# Interface substitutions in a minibinder against a LytTR-type domain

The starting design was a helical minibinder of 87 residues, modelled against an HTH LytTR-type domain-containing protein from Bacillota. Its third helix and the preceding loop lay across the target's strands, flanked by helices 1 and 4. All structures here were computed rather than measured, so every effect on binding is a prediction.

Target sequence: MKLTILQDDAIAEDEIIIRTATRHPRLERLIDLIKQYSITLKAYHNNREYYLPIETIYYIESVDGITYLITEKDSLLCRMSLREIEDSVQHTSFCRISKHMIVNTAHLKAVESYANHRLLLVLKNDDKVLVNRNYVEHLKKQIKKL

Starting binder: MTLDETEREADRLFRAKDYDGLIRLLVRFIFEHDLRPHSVFDFFAGGLFDKYGGVSEQQQAELYRRHMAAARREKRRRERRRGIRRR

The two are predicted to dock like this:
């Protein structure tokens, strides 16, 4: 098996390319490991189905029982609950901050602190959210990892 | 109103079981500070549900729906007022 690593500043998203004559069992096991590493969420917008890489998501909100994935350009429907999504994005930069919201801490623009450990978050799209008090300590730990 | 003033008034309204007053206060705070409506509800009302109890999950969900509807109505009202002033 030959491994080639190419660095290209012009690409917008990292690529993994597997060239093979035959998909033998050892290669299938490697492909399965790669799939587990690359997390995507199924999303819907304008009658189109997307497999959305989680690194493109700014935050996830539940509005009137409907889950939306918020990206730079779009708000996309997700048919998973916030709990199901939270389980799927364990050990990532995603952090639950209230009953109705999960934030991607990799896309925070600013964090404003108030007395008594109250936090206001500003996302890269300038949306502002208050962090529920029960989630503040977990969020602070997550921000320190970044 | 400041965050501290709003928390005190929200606590008073909640203890009085004045949920209409609470929702009006929170909607006002949303637009004063340009915040996401659900985060404001979760912060204030959610905190009060935890602090005092006595409100079932079903009742909490109904209050959330009323809050979100009130926020949407106020947003529409502000958009009409702004449009009128541009004439």
């Amino acid at each position: 098996m030959k491994l080639t690593i190419l660095q290209d500043d012009a690409i917008a998203e990292d690529e993994i390319i597997i060239r093979t004559a035959t998909r033998h069992p050892r290669l299938e096991r490697l492909i399965d490991l790669i799939k587990q590493y690359s997390i995507t969420l199924k999303a819907y917008h304008n009658n189109r189905e997307y497999y959305l890489p989680i690194e493109t998501i700014y935050y996830i909100e539940s509005v009137d029982g409907i889950t939306y994935l918020i990206t730079e350009k779009d708000s996309l429907l997700c048919r998973m609950s916030l709990r199901e999504i939270e389980d799927s994005v364990q050990h990532t930069s995603f952090c639950r901050i209230s009953k109705h919201m999960i934030v991607n801490t990799a896309h925070l623009k600013a964090v404003e602190s108030y007395a008594n450990h109250r936090l206001l978050l500003v996302l890269k799209n300038d949306d502002k959210v208050l962090v529920n008090r029960n989630y503040v300590e977990h969020l602070k730990k997550q921000i320190k990892k970044l | 109103m400041t965050l501290d003033e709003t928390e005190r008034e929200a606590d008073r309204l909640f203890r009085a079981k004045d949920y209409d007053g609470l929702i009006r206060l929170l909607v006002r705070f949303i637009f004063e500070h340009d915040l996401r409506p659900h985060s404001v509800f979760d912060f204030f009302a959610g905190g009060l549900f935890d602090k005092y109890g006595g409100v079932s999950e079903q009742q909490q969900a109904e209050l959330y729906r009323r809050h979100m509807a009130a926020a949407r109505r106020e947003k529409r009202r502000r958009e009409r007022r702004r449009g009128i002033r541009r004439r």

Each trial modified the incumbent, the best design so far, and was compared with it. Substitutions always refer to the binder and were carried forward only where stated.

## Helix 3 and the preceding loop

Trial 1 tested Ser39Phe/Met68Tyr. Ser39 lay against target Val129 and hydrogen-bonded to the Leu130 backbone, while Met68 grazed target Val63 and Asp64. Predicted affinity was far lower, and the binder could not be placed reliably. Phenylalanine may have been too bulky so near the target backbone, although neither substitution was isolated.

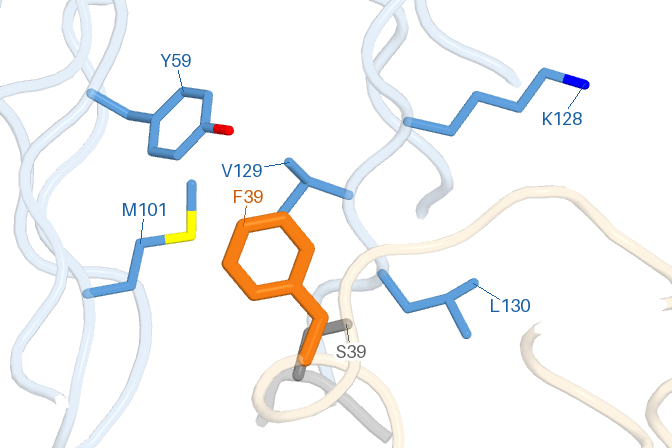
Ser39Phe near target Val129 and Leu130, with the old side chain gray, the new one orange and target residues blue. Dashes in these pictures mark polar contacts in a single prediction; the description keeps to bonds found in a majority of the models.

In trial 2, Phe43Lys replaced a ring resting on target Arg118 and Leu130. The modelled interaction became much weaker. Lysine reached the same residues but brought a positive charge close to Arg118, suggesting repulsion as well as poorer hydrophobic packing.

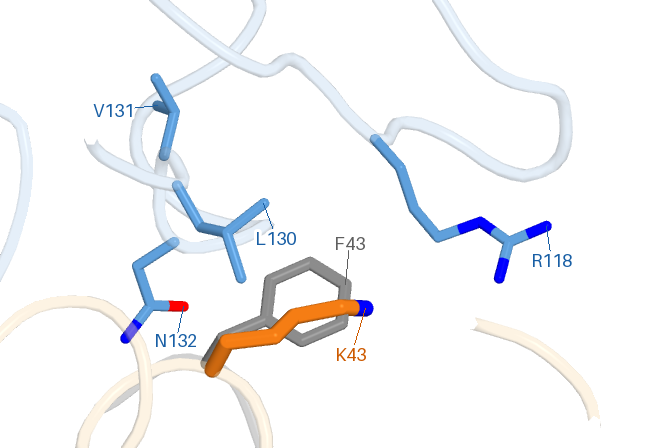
Phe43Lys beside target Arg118 and Leu130.

Trial 3 introduced Leu35Val/Tyr64Arg. Leu35 contacted target Leu120, Lys128 and Leu130, while Tyr64 touched target His100 and hydrogen-bonded to the Ser62 backbone. Predicted affinity was higher, and this variant became the incumbent. Val35 kept the same partners, Arg64 hydrogen-bonded to His100 instead of Ser62, and binder Phe43 reached target Val131. Either substitution could have improved the fit.

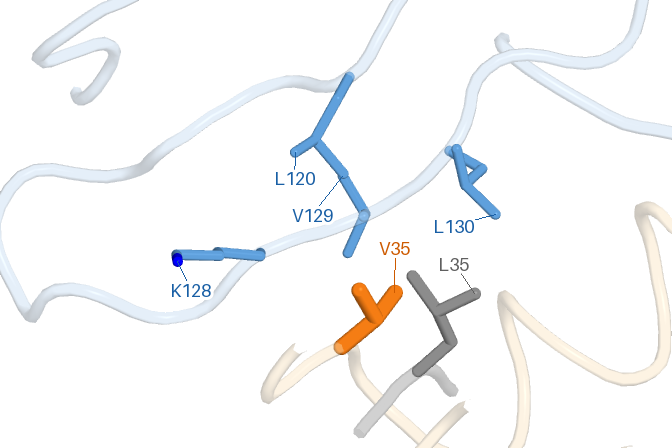
Leu35Val among target Leu120, Lys128 and Leu130.

## The flanking helices and the central strand contact

Trial 4, Glu7Asn, altered a residue that lay against target Arg118 and formed salt bridges with it and Arg133. The modelled interaction weakened. The shorter, neutral asparagine only brushed Arg118, probably offering too little packing to offset the lost charge pairing.

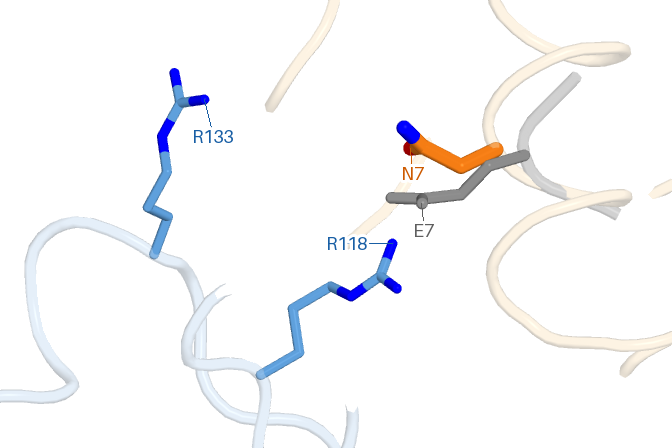
Glu7Asn with target Arg118 and Arg133.

Trial 5 combined Leu3Phe/Ala61Met. Leu3 sat against target Tyr114 and Arg118, and Ala61 scarcely reached target Asp64. Predicted affinity was essentially unchanged. Phe3 added contact with target Leu130 to no evident benefit, and Met61 remained peripheral.

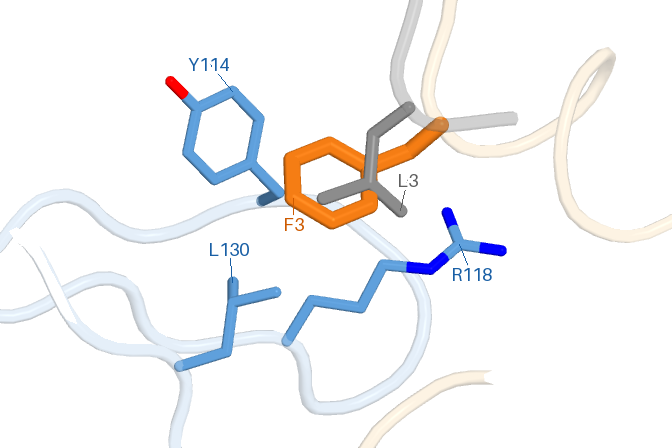
Leu3Phe near target Tyr114, Arg118 and Leu130.

In trial 6, Ser39Thr/Arg65Leu changed the serine bonded to the target Leu130 backbone and an arginine paired with target Asp64. The modelled interaction was far weaker. Thr39 kept the hydrogen bond and touched target Met101, Val129 and Leu130, whereas Leu65 met Asp64 without a salt bridge. The lost charge pair, crowding by threonine's methyl group, or both may have been responsible.

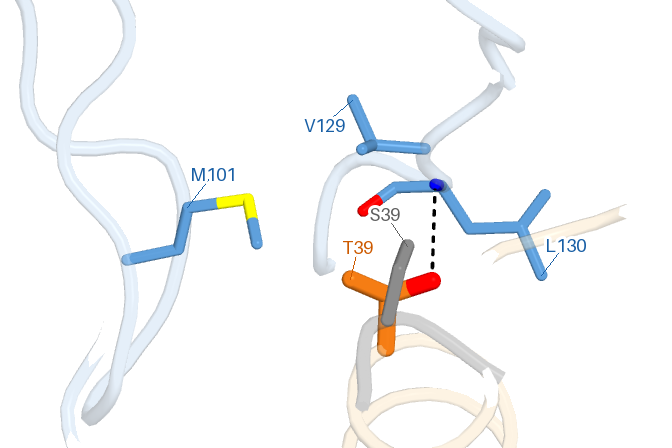
Ser39Thr against target Met101, Val129 and Leu130.

## The binder's C-terminal end

Trial 7, Arg82Thr/Arg86Ile, replaced arginines that had no persistent target contact. Predicted affinity rose, and both substitutions were carried forward. Neither new residue engaged the target steadily, and binder Arg36 lost a hydrogen bond to target Tyr59, so the contacts did not explain the gain.

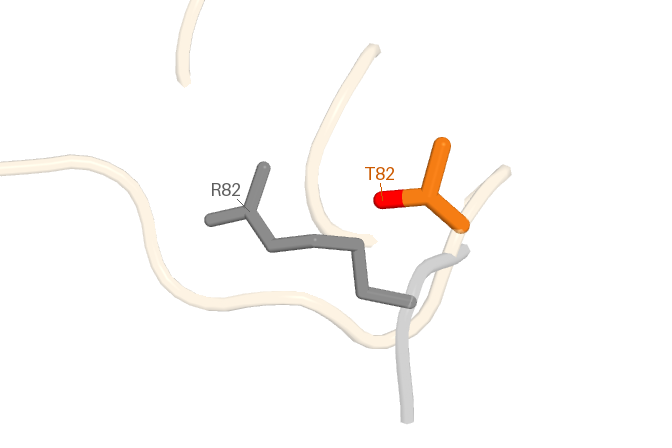
Arg82Thr, with no target residue close enough to be drawn.

In trial 8, Arg87Asn changed the terminal residue, which lightly touched target Asn125. Predicted affinity was lower. Asn87 made no lasting contact, while binder Arg36 regained its bond to target Tyr59. The terminal arginine's charge may have helped, but its marginal contact offered little explanation.

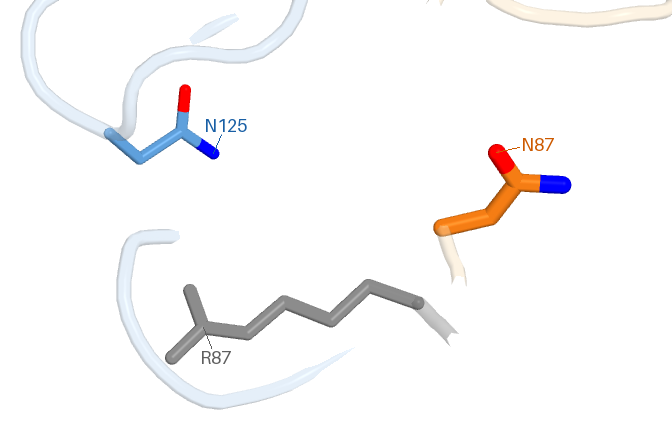
Arg87Asn near target Asn125.

## Helix 1 and the central segment

Trial 9 tested Leu3Phe alone, at the contact with target Tyr114 and Arg118. The modelled interaction was about as strong as before. The ring again extended to target Leu130, suggesting that this site accommodated either hydrophobic side chain without rewarding extra size.

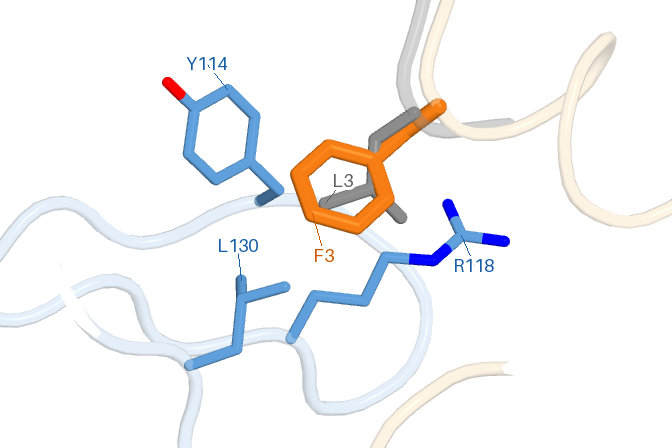
Leu3Phe beside target Tyr114, Arg118 and Leu130.

Trial 10 introduced Val35Ala/Arg36Pro. Val35 touched target Leu120, Lys128 and Leu130, while Arg36 lay along target Asp127 and Val129 and shared a backbone hydrogen bond with Lys128. Predicted affinity fell sharply, and no dependable binding arrangement emerged. Proline lacks an amide hydrogen and may have disrupted the backbone pairing, while alanine offered less packing surface.

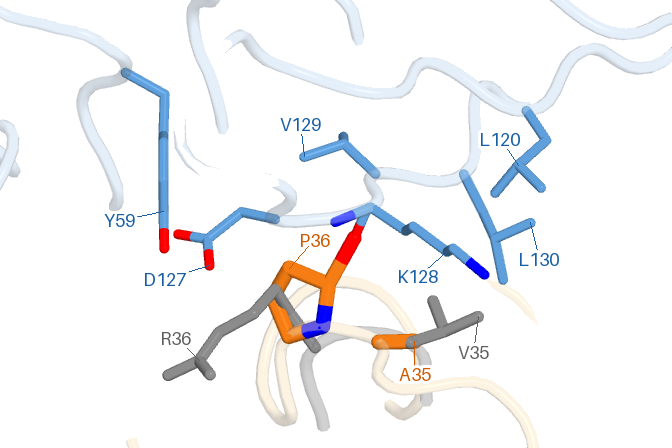
Val35Ala/Arg36Pro along target Asp127 to Leu130.

In trial 11, Glu7Asp/Phe29Asp altered the glutamate bridging target Arg118 and Arg133 and a helix 2 ring that grazed target Leu130. The modelled interaction weakened greatly. Asp7 paired only with Arg118, and Asp29 had no stable target contact. Shorter reach could have mattered, as could destabilization of the binder by a charge replacing phenylalanine.

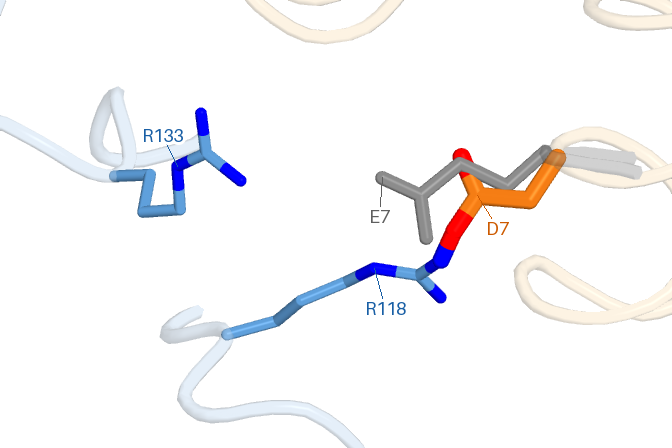
Glu7Asp with target Arg118 and Arg133.

Trial 12, His38Leu, replaced a histidine that contacted target Glu61, Val63 and His100 and hydrogen-bonded to the Ser62 backbone. The modelled interaction grew stronger, making this variant the incumbent. Leu38 nestled against target Glu61, His100 and Met101, and binder Glu57 replaced binder Asp50 as the salt-bridge partner of target Lys99. Nonpolar packing near Met101 apparently outweighed the lost hydrogen bond.

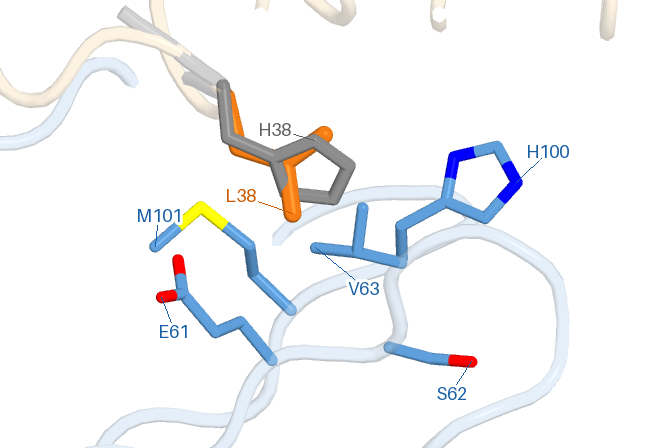
His38Leu among target Glu61, His100 and Met101.

Trial 13 tested Val35Ile/Arg36Tyr. Val35 now touched target Lys128 and Leu130, and Arg36 hydrogen-bonded to target Tyr59 besides contacting Asp127, Lys128 and Val129. Predicted affinity dropped. Ile35 added target Leu120 and Val129. Tyr36 kept the backbone bond but left Asp127 for target Tyr59, Glu61 and Met101. Losing a positive charge near acidic residues was a plausible cause, although this trial alone could not separate the substitutions.

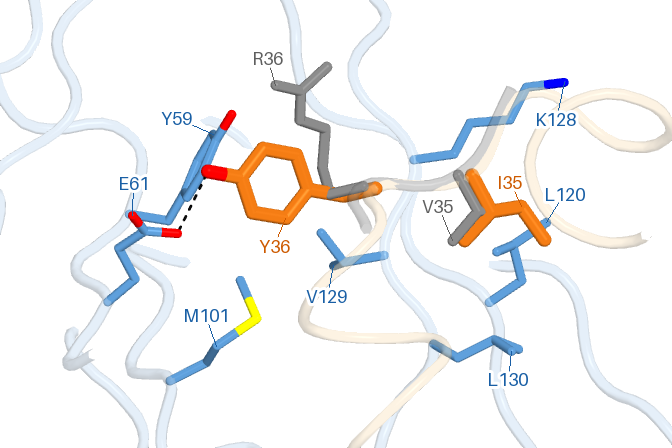
Val35Ile/Arg36Tyr near target Tyr59, Glu61, Leu120 and Lys128.

In trial 14, Leu3Phe/Asp4Glu changed the leucine on target Tyr114 and Arg118 and an aspartate salt-bridged to Arg118. There was little change in predicted affinity. Phe3 reached target Leu130, while Glu4 held no steady contact, suggesting that the Asp4 bridge was dispensable in this setting.

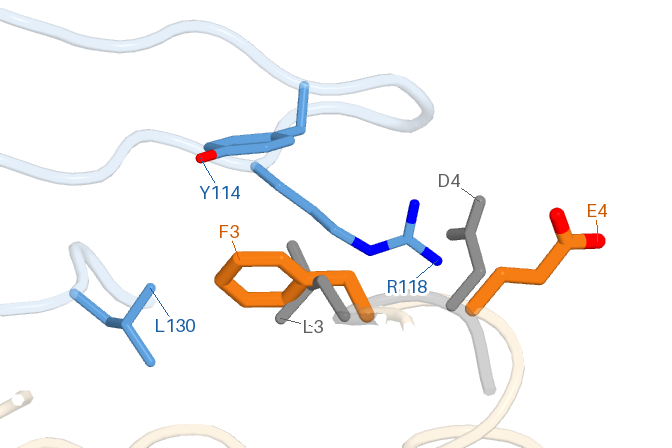
Leu3Phe/Asp4Glu beside target Tyr114, Arg118 and Leu130.

Trial 15, Leu3Asp/Val35Asp, replaced the side chains resting on target Tyr114 and Arg118 and on target Lys128 and Leu130, respectively. The modelled interaction was much weaker, and the binder's position became uncertain. Stripping water from carboxylates at largely nonpolar contacts was probably costly despite the basic residues nearby.

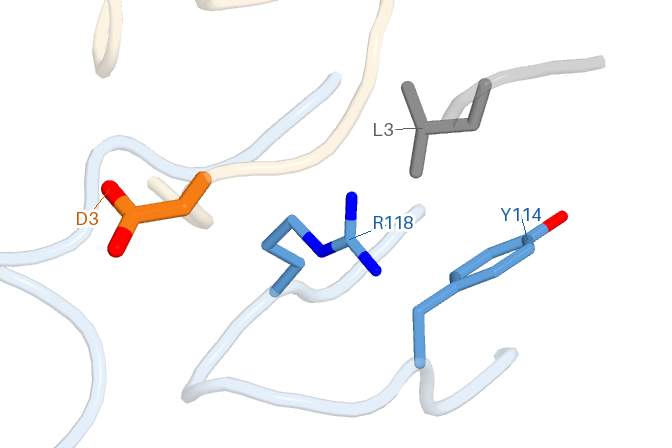
Leu3Asp near target Tyr114 and Arg118, with the variant laid onto the earlier design's pose.

## Contacts around the target's strands

Trial 16 introduced Asp34Glu/Ser39Tyr. Asp34 skimmed target Lys128, while Ser39 sat against target Met101 and Val129, bonded to the Leu130 backbone. Predicted affinity was far lower, with no reliable placement of the binder. As with phenylalanine, a ring at position 39 probably lacked room, although Asp34Glu may have contributed.

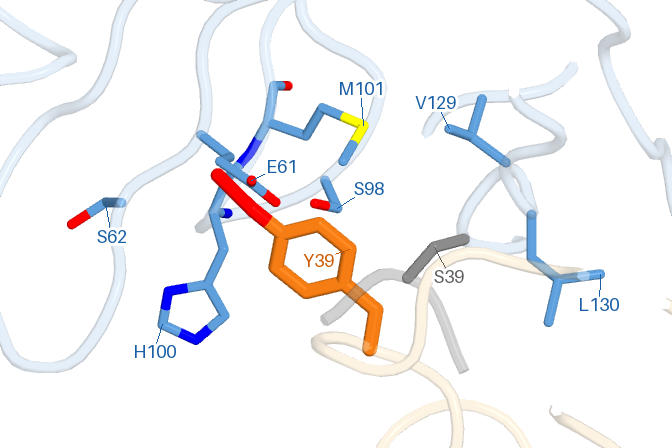
Ser39Tyr near target Met101, Val129 and Leu130.

Trial 17 combined Glu7Tyr/Asp42Glu. Glu7 paired with target Arg118 and Arg133, and Asp42 hydrogen-bonded to target Ser98, His100 and, through its own backbone, Asn132. The modelled interaction held roughly steady. Tyr7 lost the salt bridges but lay against Arg118, while Glu42 preserved the network and added a bond to the target Lys99 backbone. Aromatic packing or the added bond may have compensated for the bridges.

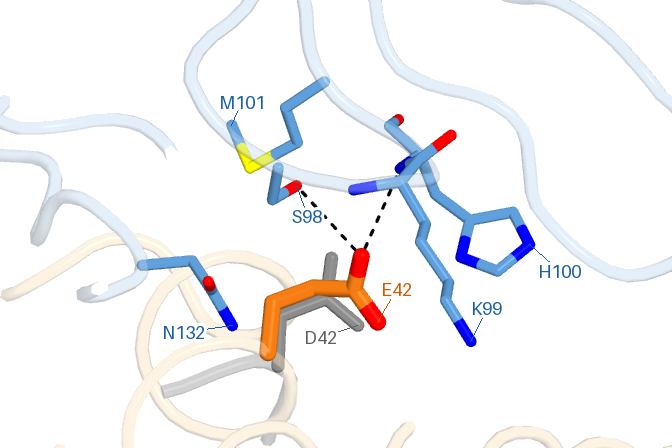
Asp42Glu among target Ser98, Lys99, His100 and Asn132.

In trial 18, Arg36Tyr alone replaced the arginine contacting target Tyr59 and Asp127 to Val129. The modelled interaction got weaker. Tyr36 again kept the backbone pairing and hydrogen-bonded to target Glu61, but lost Asp127. Arginine's charge and flexibility probably suited this acidic neighborhood better than a ring.

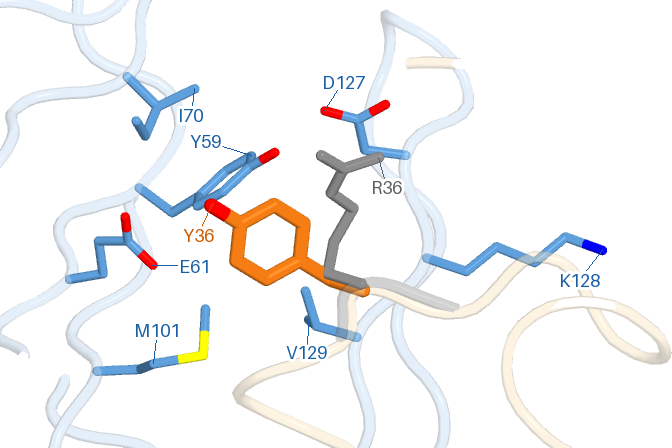
Arg36Tyr near target Tyr59, Glu61 and Asp127.

Trial 19 tested Val35Ile alone, at the contact with target Lys128 and Leu130. Predicted affinity stayed about level. Ile35 also reached target Leu120, while binder Phe29 lost its contact with Leu130. This tolerance pointed to Arg36Tyr as the liability in trial 13.

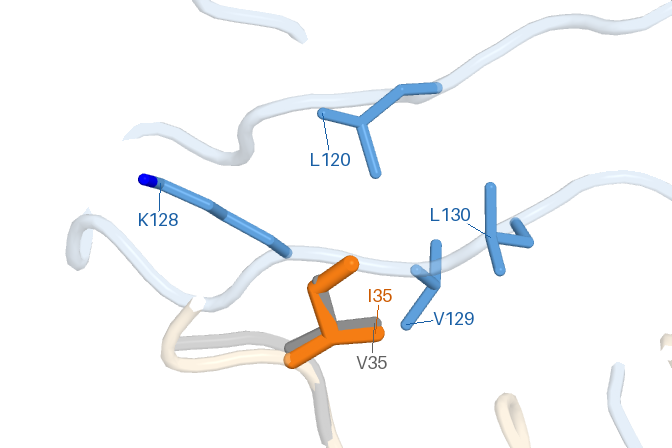
Val35Ile among target Leu120, Lys128 and Leu130.

## The whole interface

The best design was the incumbent from trial 12, carrying Leu35Val/His38Leu/Tyr64Arg/Arg82Thr/Arg86Ile. Its predicted affinity was far higher than that of the starting design, and its interface was modelled with confidence.

Final binder: MTLDETEREADRLFRAKDYDGLIRLLVRFIFEHDVRPLSVFDFFAGGLFDKYGGVSEQQQAELRRRHMAAARREKRRRERRTGIRIR

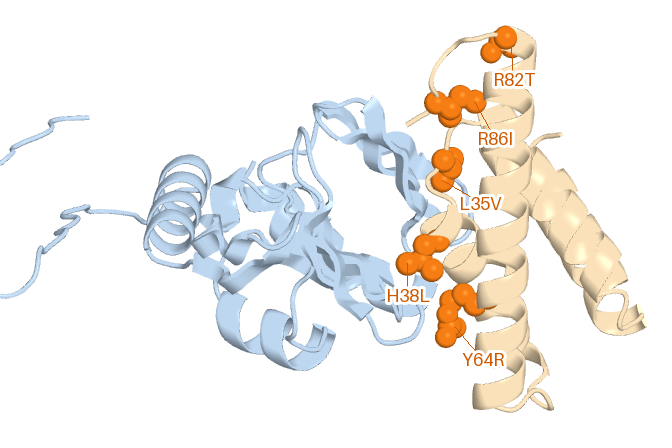
The final complex, with the target pale blue, the binder pale orange and side chains that differ from the start as orange spheres.

The predictions favored a binder whose loop and helix 3 followed target Lys128 to Val131 closely. This meant valine or isoleucine at binder position 35, arginine with intact backbone pairing at 36, and a small serine at 39. Leucine was preferred to histidine at 38, beside target Met101, and phenylalanine to lysine at 43, over target Arg118 and Leu130. An acidic residue at 42 maintained hydrogen bonds to target Ser98 and His100.

On the flanks, the models accepted leucine or phenylalanine at binder position 3 and preferred glutamate to asparagine at 7, facing the target's arginines. The best design also kept Arg65 and Arg87 opposite target Asp64 and Asp127. The clearest things to avoid were lysine at 43, tyrosine at 36 and asparagine at 7 or 87. With less certainty, because they were tested only in pairs, the predictions also disfavored larger residues at 39, proline at 36, leucine at 65, and aspartate at the hydrophobic positions 3, 29 and 35.